Target: YmaF family protein from Eubacteriales (possibly a single domain of it): MPNSINDVSQSKQQLKCTGTQTHVHEFEQSTKLAEEGDDRHNHRVAGVTSEVIPIPGTNNHVHAILSNTDFLDHHHEIGVTTGPNIPIPGTNKHVHVVSGATTIDDGHNHNFLFTTQIDSPLV

Starting nanobody (VHH), numbered sequentially along the chain: EVKLVESGGGLVQPGGSLRLSCAASGSLDSLSWVGWYRQTPGKQRDLVADITRNGLTYYGDSVKGRFTISRDNTKNTVYLQMNSLKPEDTAVYYCYGLELNGNLYWGQGTQVTVSS

Computed backbone of the complex, before any changes:
């Protein structure tokens, strides 16, 4: 009786970029606040995503973000994968939701939640 | 490492309802994006619904207003409530999860058949 139905045939894979130019998204956002009292602050981040990272088996994709926040008397890094694309109705454009937390520096980190700007191929 | 197992599929008449469950073997908190895709034979998987760890949801156009995604981190489970089912909703439904570091996980799928 075949009983391998519950084996590791479920899949896990590391998504990665194709290495060709496709499209990217610009972004700019303040992180959420951290710490208390006179130490309470946020950081700002701006940058450009990686090229498309396909989600195999679908017509969908994500992007990687590797960026530094602005410098106050310290800074943080952001290293995350975006969510899948979110089409903008009535257009051929889309955005991605970006959620996560910065790296820890100076004993804390910052949460963030934002969307990218629309897809921007070089024209 | 996370493994995803879907359940709750079956045969239902048009206009009926089903609730799909996706149980995670690891912590659901490690998945920043969790959702459902569906696939008919010979086609790629199409987005049905997504939910973030923070509770933001997104739905494919064909299911918006009829399907509701939710996640329960204490039970390590994601749910898809499917109402007002149509024959066009017939497909294999796959749960998926995406970690912030780019690791993608798929379940084995559960068949949903909507037929009179």
């Amino acid at each position: 009786m075949p009983n391998s139905i519950n084996d590791v045939s479920q899949s896990k894979q590391q998504l990665k970029c194709t290495g060709t130019q496709t499209h990217v998204h610009e972004f700019e956002q303040s992180t959420k606040l951290a710490e208390e009292g006179d130490d309470r602050h946020n950081h700002r981040v701006a940058g450009v995503t990686s090229e498309v990272i396909p989600i195999p088996g679908t017509n969908n994709h994500v992007h990687a973000i590797l960026s530094n926040t602005d410098f106050l008397d310290h800074h943080h890094e952001i290293g995350v994968t975006t969510g899948p694309n979110i089409p903008i109705p009535g257009t051929n454009k889309h955005v991605h939701v970006v959620s996560g937390a910065t790296t820890i520096d100076d004993g804390h980190n910052h949460n963030f939640l934002f969307t990218t700007q629309i897809d921007s191929p070089l024209v | 490492e996370v493994k995803l197992v879907e359940s709750g599929g079956g045969l239902v008449q048009p206009g009926g309802s089903l609730r799909l469950s996706c149980a995670a073997s690891g912590s659901l908190d490690s998945l920043s994006w969790v959702g459902w895709y569906r696939q008919t034979p010979g086609k790629q998987r199409d987005l049905v619904a997504d939910i973030t760890r923070n509770g933001l949801t997104y739905y494919g156009d064909s299911v918006k207003g009829r399907f509701t995604i939710s996640r329960d981190n204490t039970k390590n489970t994601v749910y898809l409530q499917m109402n007002s089912l149509k024959p066009e909703d017939t497909a294999v439904y796959y749960c998926y999860g995406l970690e912030l570091n780019g690791n993608l996980y798929w379940g084995q799928g559960t068949q949903v058949t909507v037929s009179s």

All structures and binding outcomes here were computed, not measured.

## Trial 1

With Asp50Phe and Tyr58Trp in CDR2, predicted recognition of the target was poorer than in the parent sequence. Asp50 had only grazed target Pro84, whereas Phe50 joined Trp58 against target Ile86. Binder Leu47 gained contact with Pro84, but binder Tyr37 lost its hydrogen bond to target Asn60. Two large rings may have crowded this patch, and neither mutation was kept.

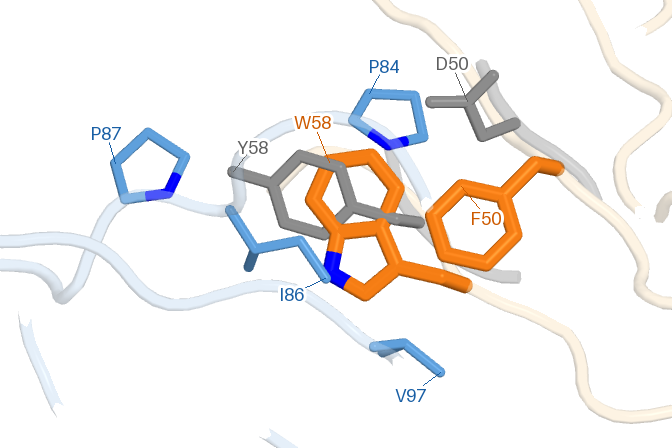
Tyr58Trp and Asp50Phe near target Pro84 and Ile86, with old side chains gray, new ones orange and target residues blue. The close-ups each come from a single predicted structure, whose polar contacts are dashed; some don't hold up in repeat predictions, and the text doesn't count them.

## Trial 2

Asp50Met, Asn101Thr, Gly102His and Tyr105Gln lowered predicted affinity. The variant could not be placed reliably on the target. In the parent sequence, the backbone of CDR3 residues 101 and 102 had hydrogen-bonded to target Gln14, Leu15 and Thr81. A bulky histidine might have disturbed that arrangement, though any of the mutations could have been responsible.

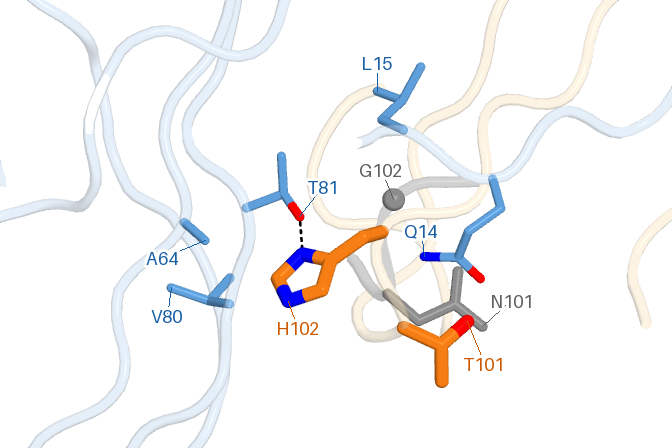
Gly102His and Asn101Thr near target Gln14, Leu15 and Thr81.

## Trial 3

Introduced into the parent sequence, Trp33His and Glu99Gln produced no net change in predicted binding. In CDR1, His33 gave up the tryptophan's contact with target Pro84 but still lay against Gly83 and Val97, adding hydrogen bonds to their backbone. Binder residue 99 stayed at the fringe of target Thr81. Gains and losses elsewhere seemed to balance, and the pair was not adopted.

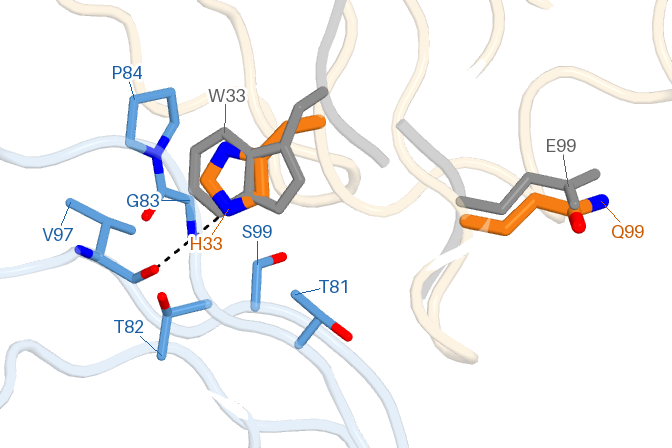
Trp33His and Glu99Gln near target Thr81, Gly83, Pro84 and Val97.

## Trial 4

The call on Leu104Tyr with Tyr105Gln was reduced binding in the model. Tyr104 reached target Gln14 and Pro56 as well as Gln13 and Leu15, but lost the leucine's backbone hydrogen bond to Gln13. Binder Trp106 lost its own to target Ser11, and Gln105 left target Lys12, where the tyrosine had rested. Extra side-chain contact apparently did not compensate for loosened backbone pairing.

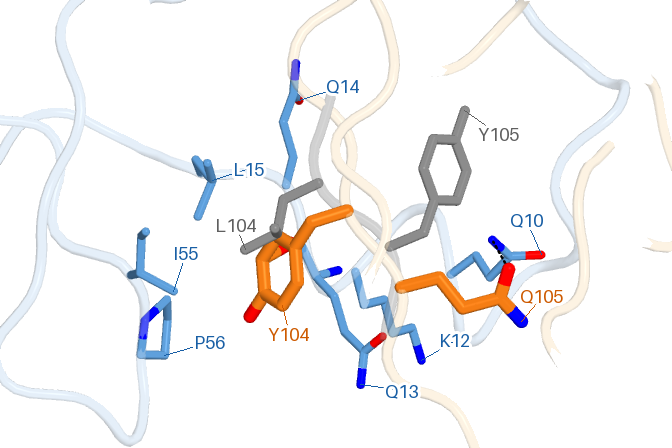
Leu104Tyr and Tyr105Gln near target Lys12, Gln13, Leu15 and Pro56.

## Trial 5

In the variant carrying Asn54Arg, Leu56Phe, Tyr58Glu and Gly102Tyr, predicted recognition was far poorer. No dependable binding position emerged. The original CDR2 residues had hydrogen-bonded to target Ser99 and covered Val97 and Ile86. A glutamate beside nonpolar Ile86, or a ring at the backbone-paired binder position 102, could each have been costly.

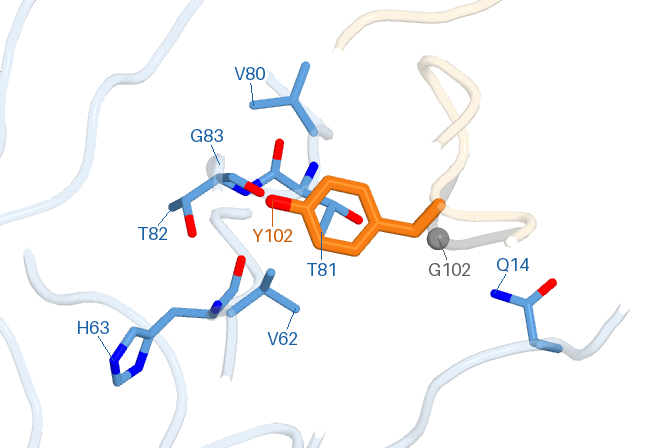
Gly102Tyr near target Gln14, Val62 and Thr81, with the variant laid onto the parent sequence's pose.

## Trial 6

Trp33Phe and Leu104Ile raised predicted affinity, and the variant became the parent sequence. Phe33 kept target Gly83 and Val97 and exchanged Pro84 for Thr82, while binder Leu47 picked up Pro84. Ile104 retained the leucine's contacts with target Gln13 and Leu15, including the backbone bond. The smaller ring may have fitted better, and β-branched isoleucine suits an extended backbone, but their contributions were not separated. Binder Tyr37 lost its bond to target Asn60.

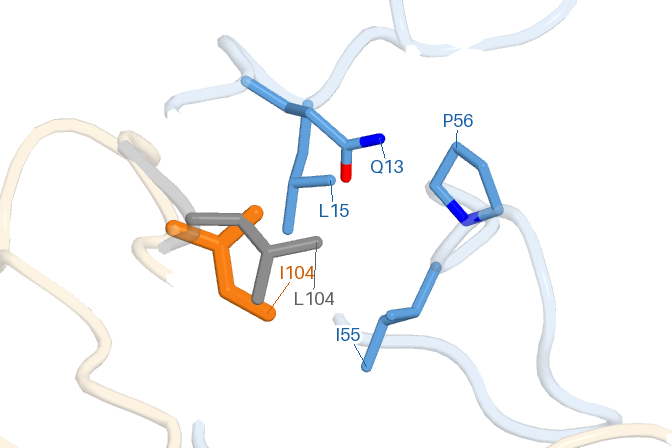
Leu104Ile near target Gln13 and Leu15.

## Trial 7

Phe33Trp, Asn54His, Asn101Leu and Tyr105Arg produced a large loss in predicted binding. Trp33 let go of target Thr82, Leu101 lost the backbone bond to target Gln14, and Arg105 brought positive charge close to target Lys12. Binder Leu100 also lost contact with target Val80 and a hydrogen bond to Thr81. His54 preserved the bond to target Ser99, so the damage more likely arose in CDR3 or at position 33.

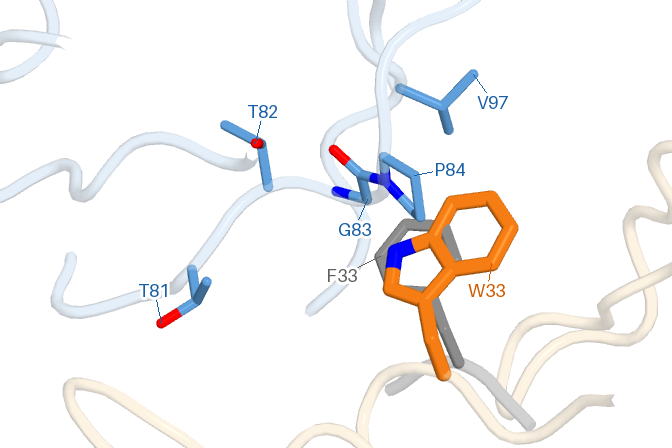
Phe33Trp near target Thr82, Gly83 and Val97.

## Trial 8

Tyr58Leu with Ile104Val was predicted to reduce binding. Leu58 still met target Ile86 and added Val97, but binder Leu47 left Pro84. Val104 only brushed target Ser11, without the isoleucine's hold on Gln13 and Leu15. This end of CDR3 seemed to have slipped, although the pairing of mutations left it unclear whether valine was the cause.

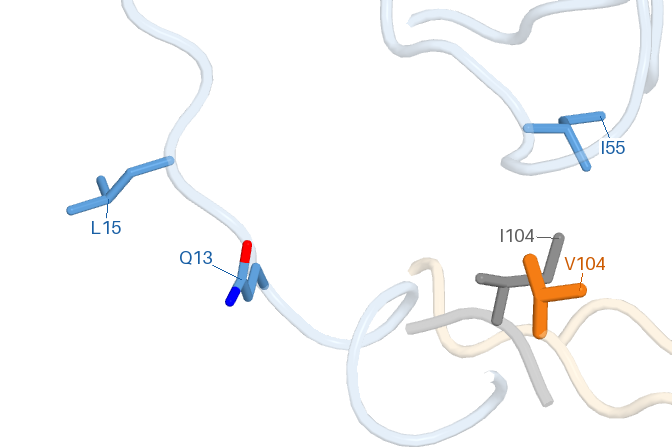
Ile104Val near target Gln13 and Leu15.

## Trial 9

In the Thr52Ile and Leu100Ser variant, predicted recognition improved, and both mutations were carried forward. Ser100 kept the leucine's contact with target Val80 and its backbone bonds to Thr81, suggesting that a large side chain was unnecessary there. Ile52 touched target Ser99 more lightly than threonine had, and binder Asn54 and Leu56 lost their contacts with Ser99 and Val97. Binder Gln44 gained packing against target Asn59, but the contacts did not readily explain the improvement.

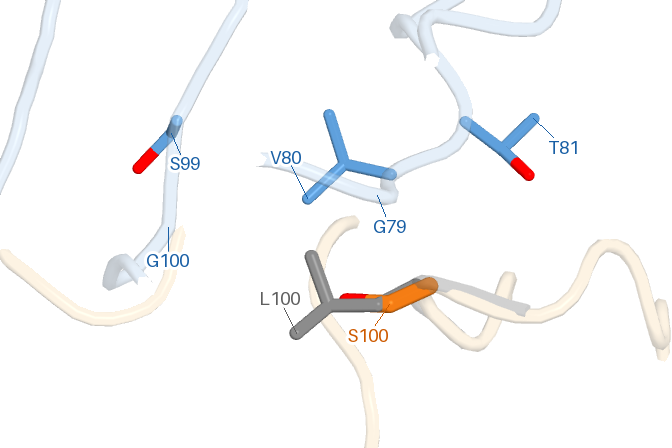
Leu100Ser near target Val80 and Thr81.

## Trial 10

Predicted affinity fell steeply with Phe33Met, Glu99Gln, Asn103Ser and Tyr105Leu. Met33 reached target Pro84 but lost Thr82 and Val97, and binder Ser100 came away from target Val80. Gln99 stayed peripheral, Ser103 added a hydrogen bond to target Gln14, and Leu105 remained against Lys12. Losing the flat ring over target Val97 was a plausible cause.

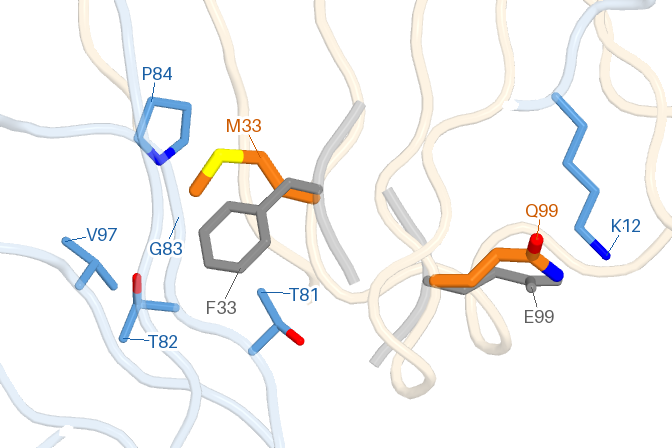
Phe33Met and Glu99Gln near target Thr81, Thr82, Pro84 and Val97.

## Trial 11

Together, Phe33Trp, Tyr58Phe, Gly102Glu and Tyr105Phe produced a loss in predicted binding. Trp33 traded target Thr82 for Pro84, which binder Leu47 vacated. Phe58 and Phe105 held the tyrosines' contacts with target Ile86 and Lys12. Glu102 preserved the backbone bonds but set a charged side chain against nonpolar target Leu15. That mismatch or the returning tryptophan may have cost the most.

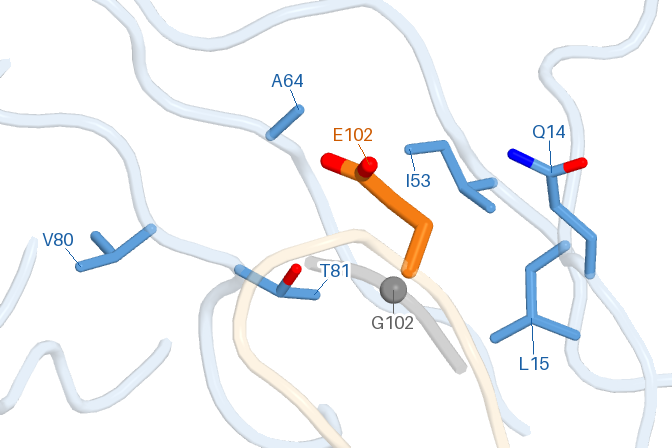
Gly102Glu near target Leu15 and Thr81.

## Trial 12

Tyr58Trp with Asn103His was predicted to do essentially nothing to binding, and was not kept. Trp58 extended from target Ile86 to Val97, and His103 added a hydrogen bond to target Gln14 while staying on Lys12. Binder Leu47 lost target Pro84. Since Trp58 was tolerated here, Asp50Phe became the likelier source of the loss in Trial 1.

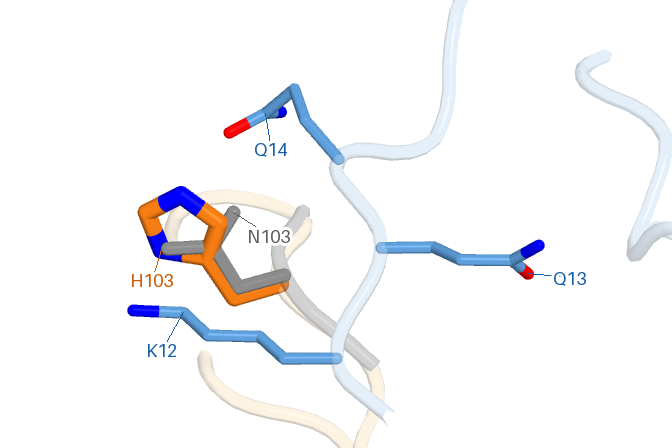
Asn103His near target Lys12 and Gln14.

## Trial 13

With Tyr96Gln and Ile104Val, predicted recognition matched that of the parent sequence, which was retained. Binder residue 96 barely reached the target in either form. This time Val104 kept the backbone bond to target Gln13 and the packing against Gln13 and Leu15. The slip in Trial 8 therefore seemed to depend on context rather than on valine alone.

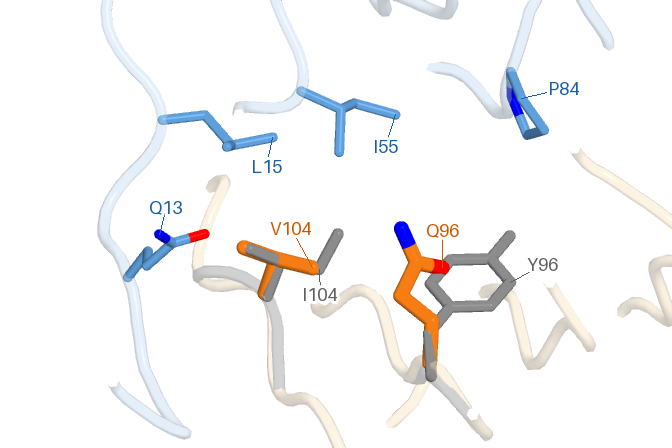
Ile104Val and Tyr96Gln near target Gln13, Leu15, Ile55 and Pro84.

## Trial 14

Asn103Ala and Ile104Val left predicted affinity about level, and neither was adopted. Val104 again reproduced the isoleucine's contacts. Ala103 only skimmed target Lys12, against which the asparagine had packed, suggesting that this side-chain contact contributed little.

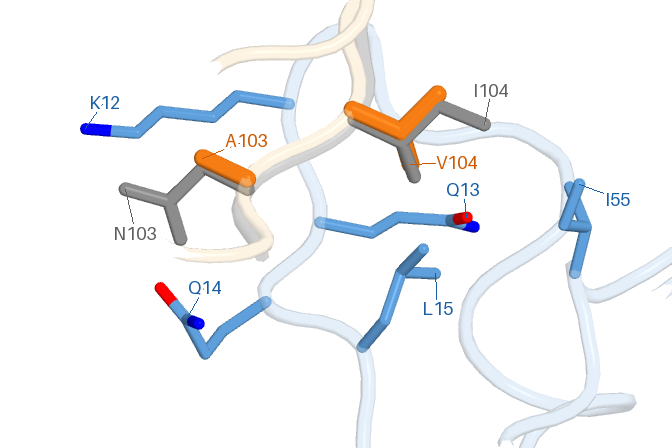
Ile104Val and Asn103Ala near target Lys12, Gln13 and Leu15.

## Trial 15

Introduced together, Asn54Asp, Tyr96Ala, Gly102Ala and Asn103Arg produced a gain in predicted binding and formed the new parent sequence. Ala102 kept the glycine's backbone bonds to target Leu15 and Thr81 and added packing against Thr81, perhaps filling a small gap. Binder Leu56 regained target Val97, and binder Trp106 hydrogen-bonded to target Gln13. Asp54 lay loosely near target Lys32, and Ala96 made no lasting contact. Arg103 rested on target Lys12 despite their like charges. No single mutation could be credited.

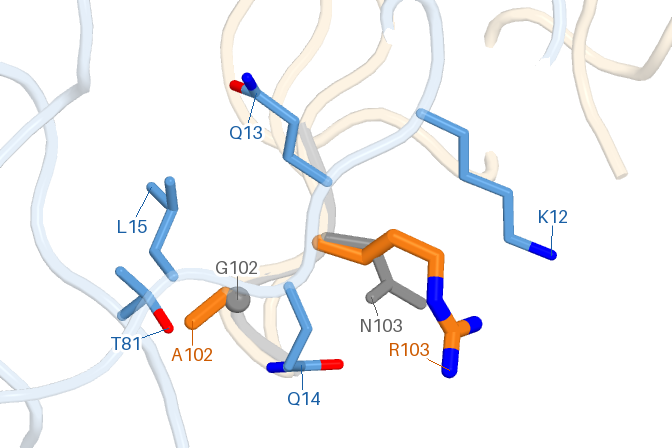
Gly102Ala and Asn103Arg near target Lys12, Leu15 and Thr81.

## Trial 16

Asp50Ser with Leu98Ser was predicted to reduce binding sharply. The variant had no reliable placement on the target. Asp50 had lain against target Pro84 and Leu98 against Thr81, so shortening both may have removed support from the middle of the interface. Both mutations were discarded.

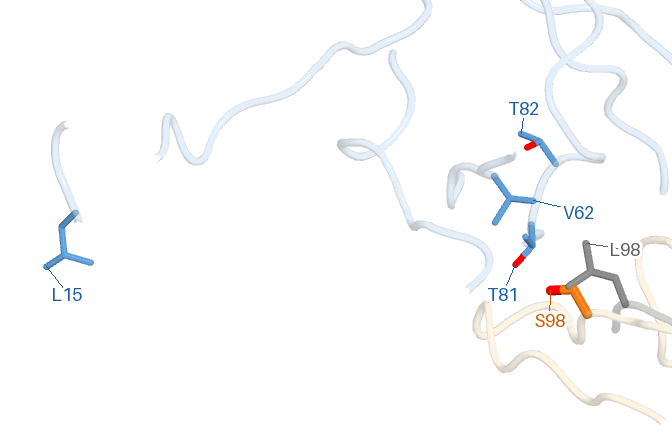
Leu98Ser near target Val62, Thr81 and Thr82.

## Final design and target preferences

The best design came from Trial 15 and carried Trp33Phe, Thr52Ile, Asn54Asp, Tyr96Ala, Leu100Ser, Gly102Ala, Asn103Arg and Leu104Ile. It was predicted to bind far better than the starting nanobody, with a confidently modelled interface.

Final sequence: EVKLVESGGGLVQPGGSLRLSCAASGSLDSLSFVGWYRQTPGKQRDLVADIIRDGLTYYGDSVKGRFTISRDNTKNTVYLQMNSLKPEDTAVYYCAGLESNARIYWGQGTQVTVSS

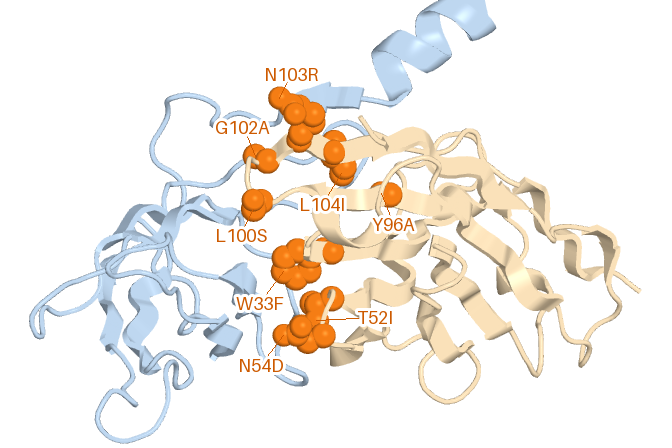
The final complex, with the target pale blue, the binder pale orange and side chains that differ from the start as orange spheres.

The predictions favored a binder that kept its backbone hydrogen bonds: residues 100 and 102 to target Thr81, 101 to Gln14, 102 to Leu15, 104 to Gln13 and 106 to Ser11. Small side chains suited binder positions 100 and 102, isoleucine or usually valine suited 104, and 103 accepted varied chemistry.

Around this core, the predictions favored binder Phe33 over target Thr82, Gly83 and Val97, an aromatic residue at 58 against Ile86, Leu98 against Thr81, and Tyr105 against Lys12. Framework residues Tyr37, Gln44 and Arg45 held target Gly57 and Thr58. Bulky or charged residues at binder position 102, tyrosine at 104, methionine at 33, and replacements of Asp50, Leu98 or Tyr105 appeared only in variants predicted to bind worse. These looked best avoided, although each was tested only alongside other mutations.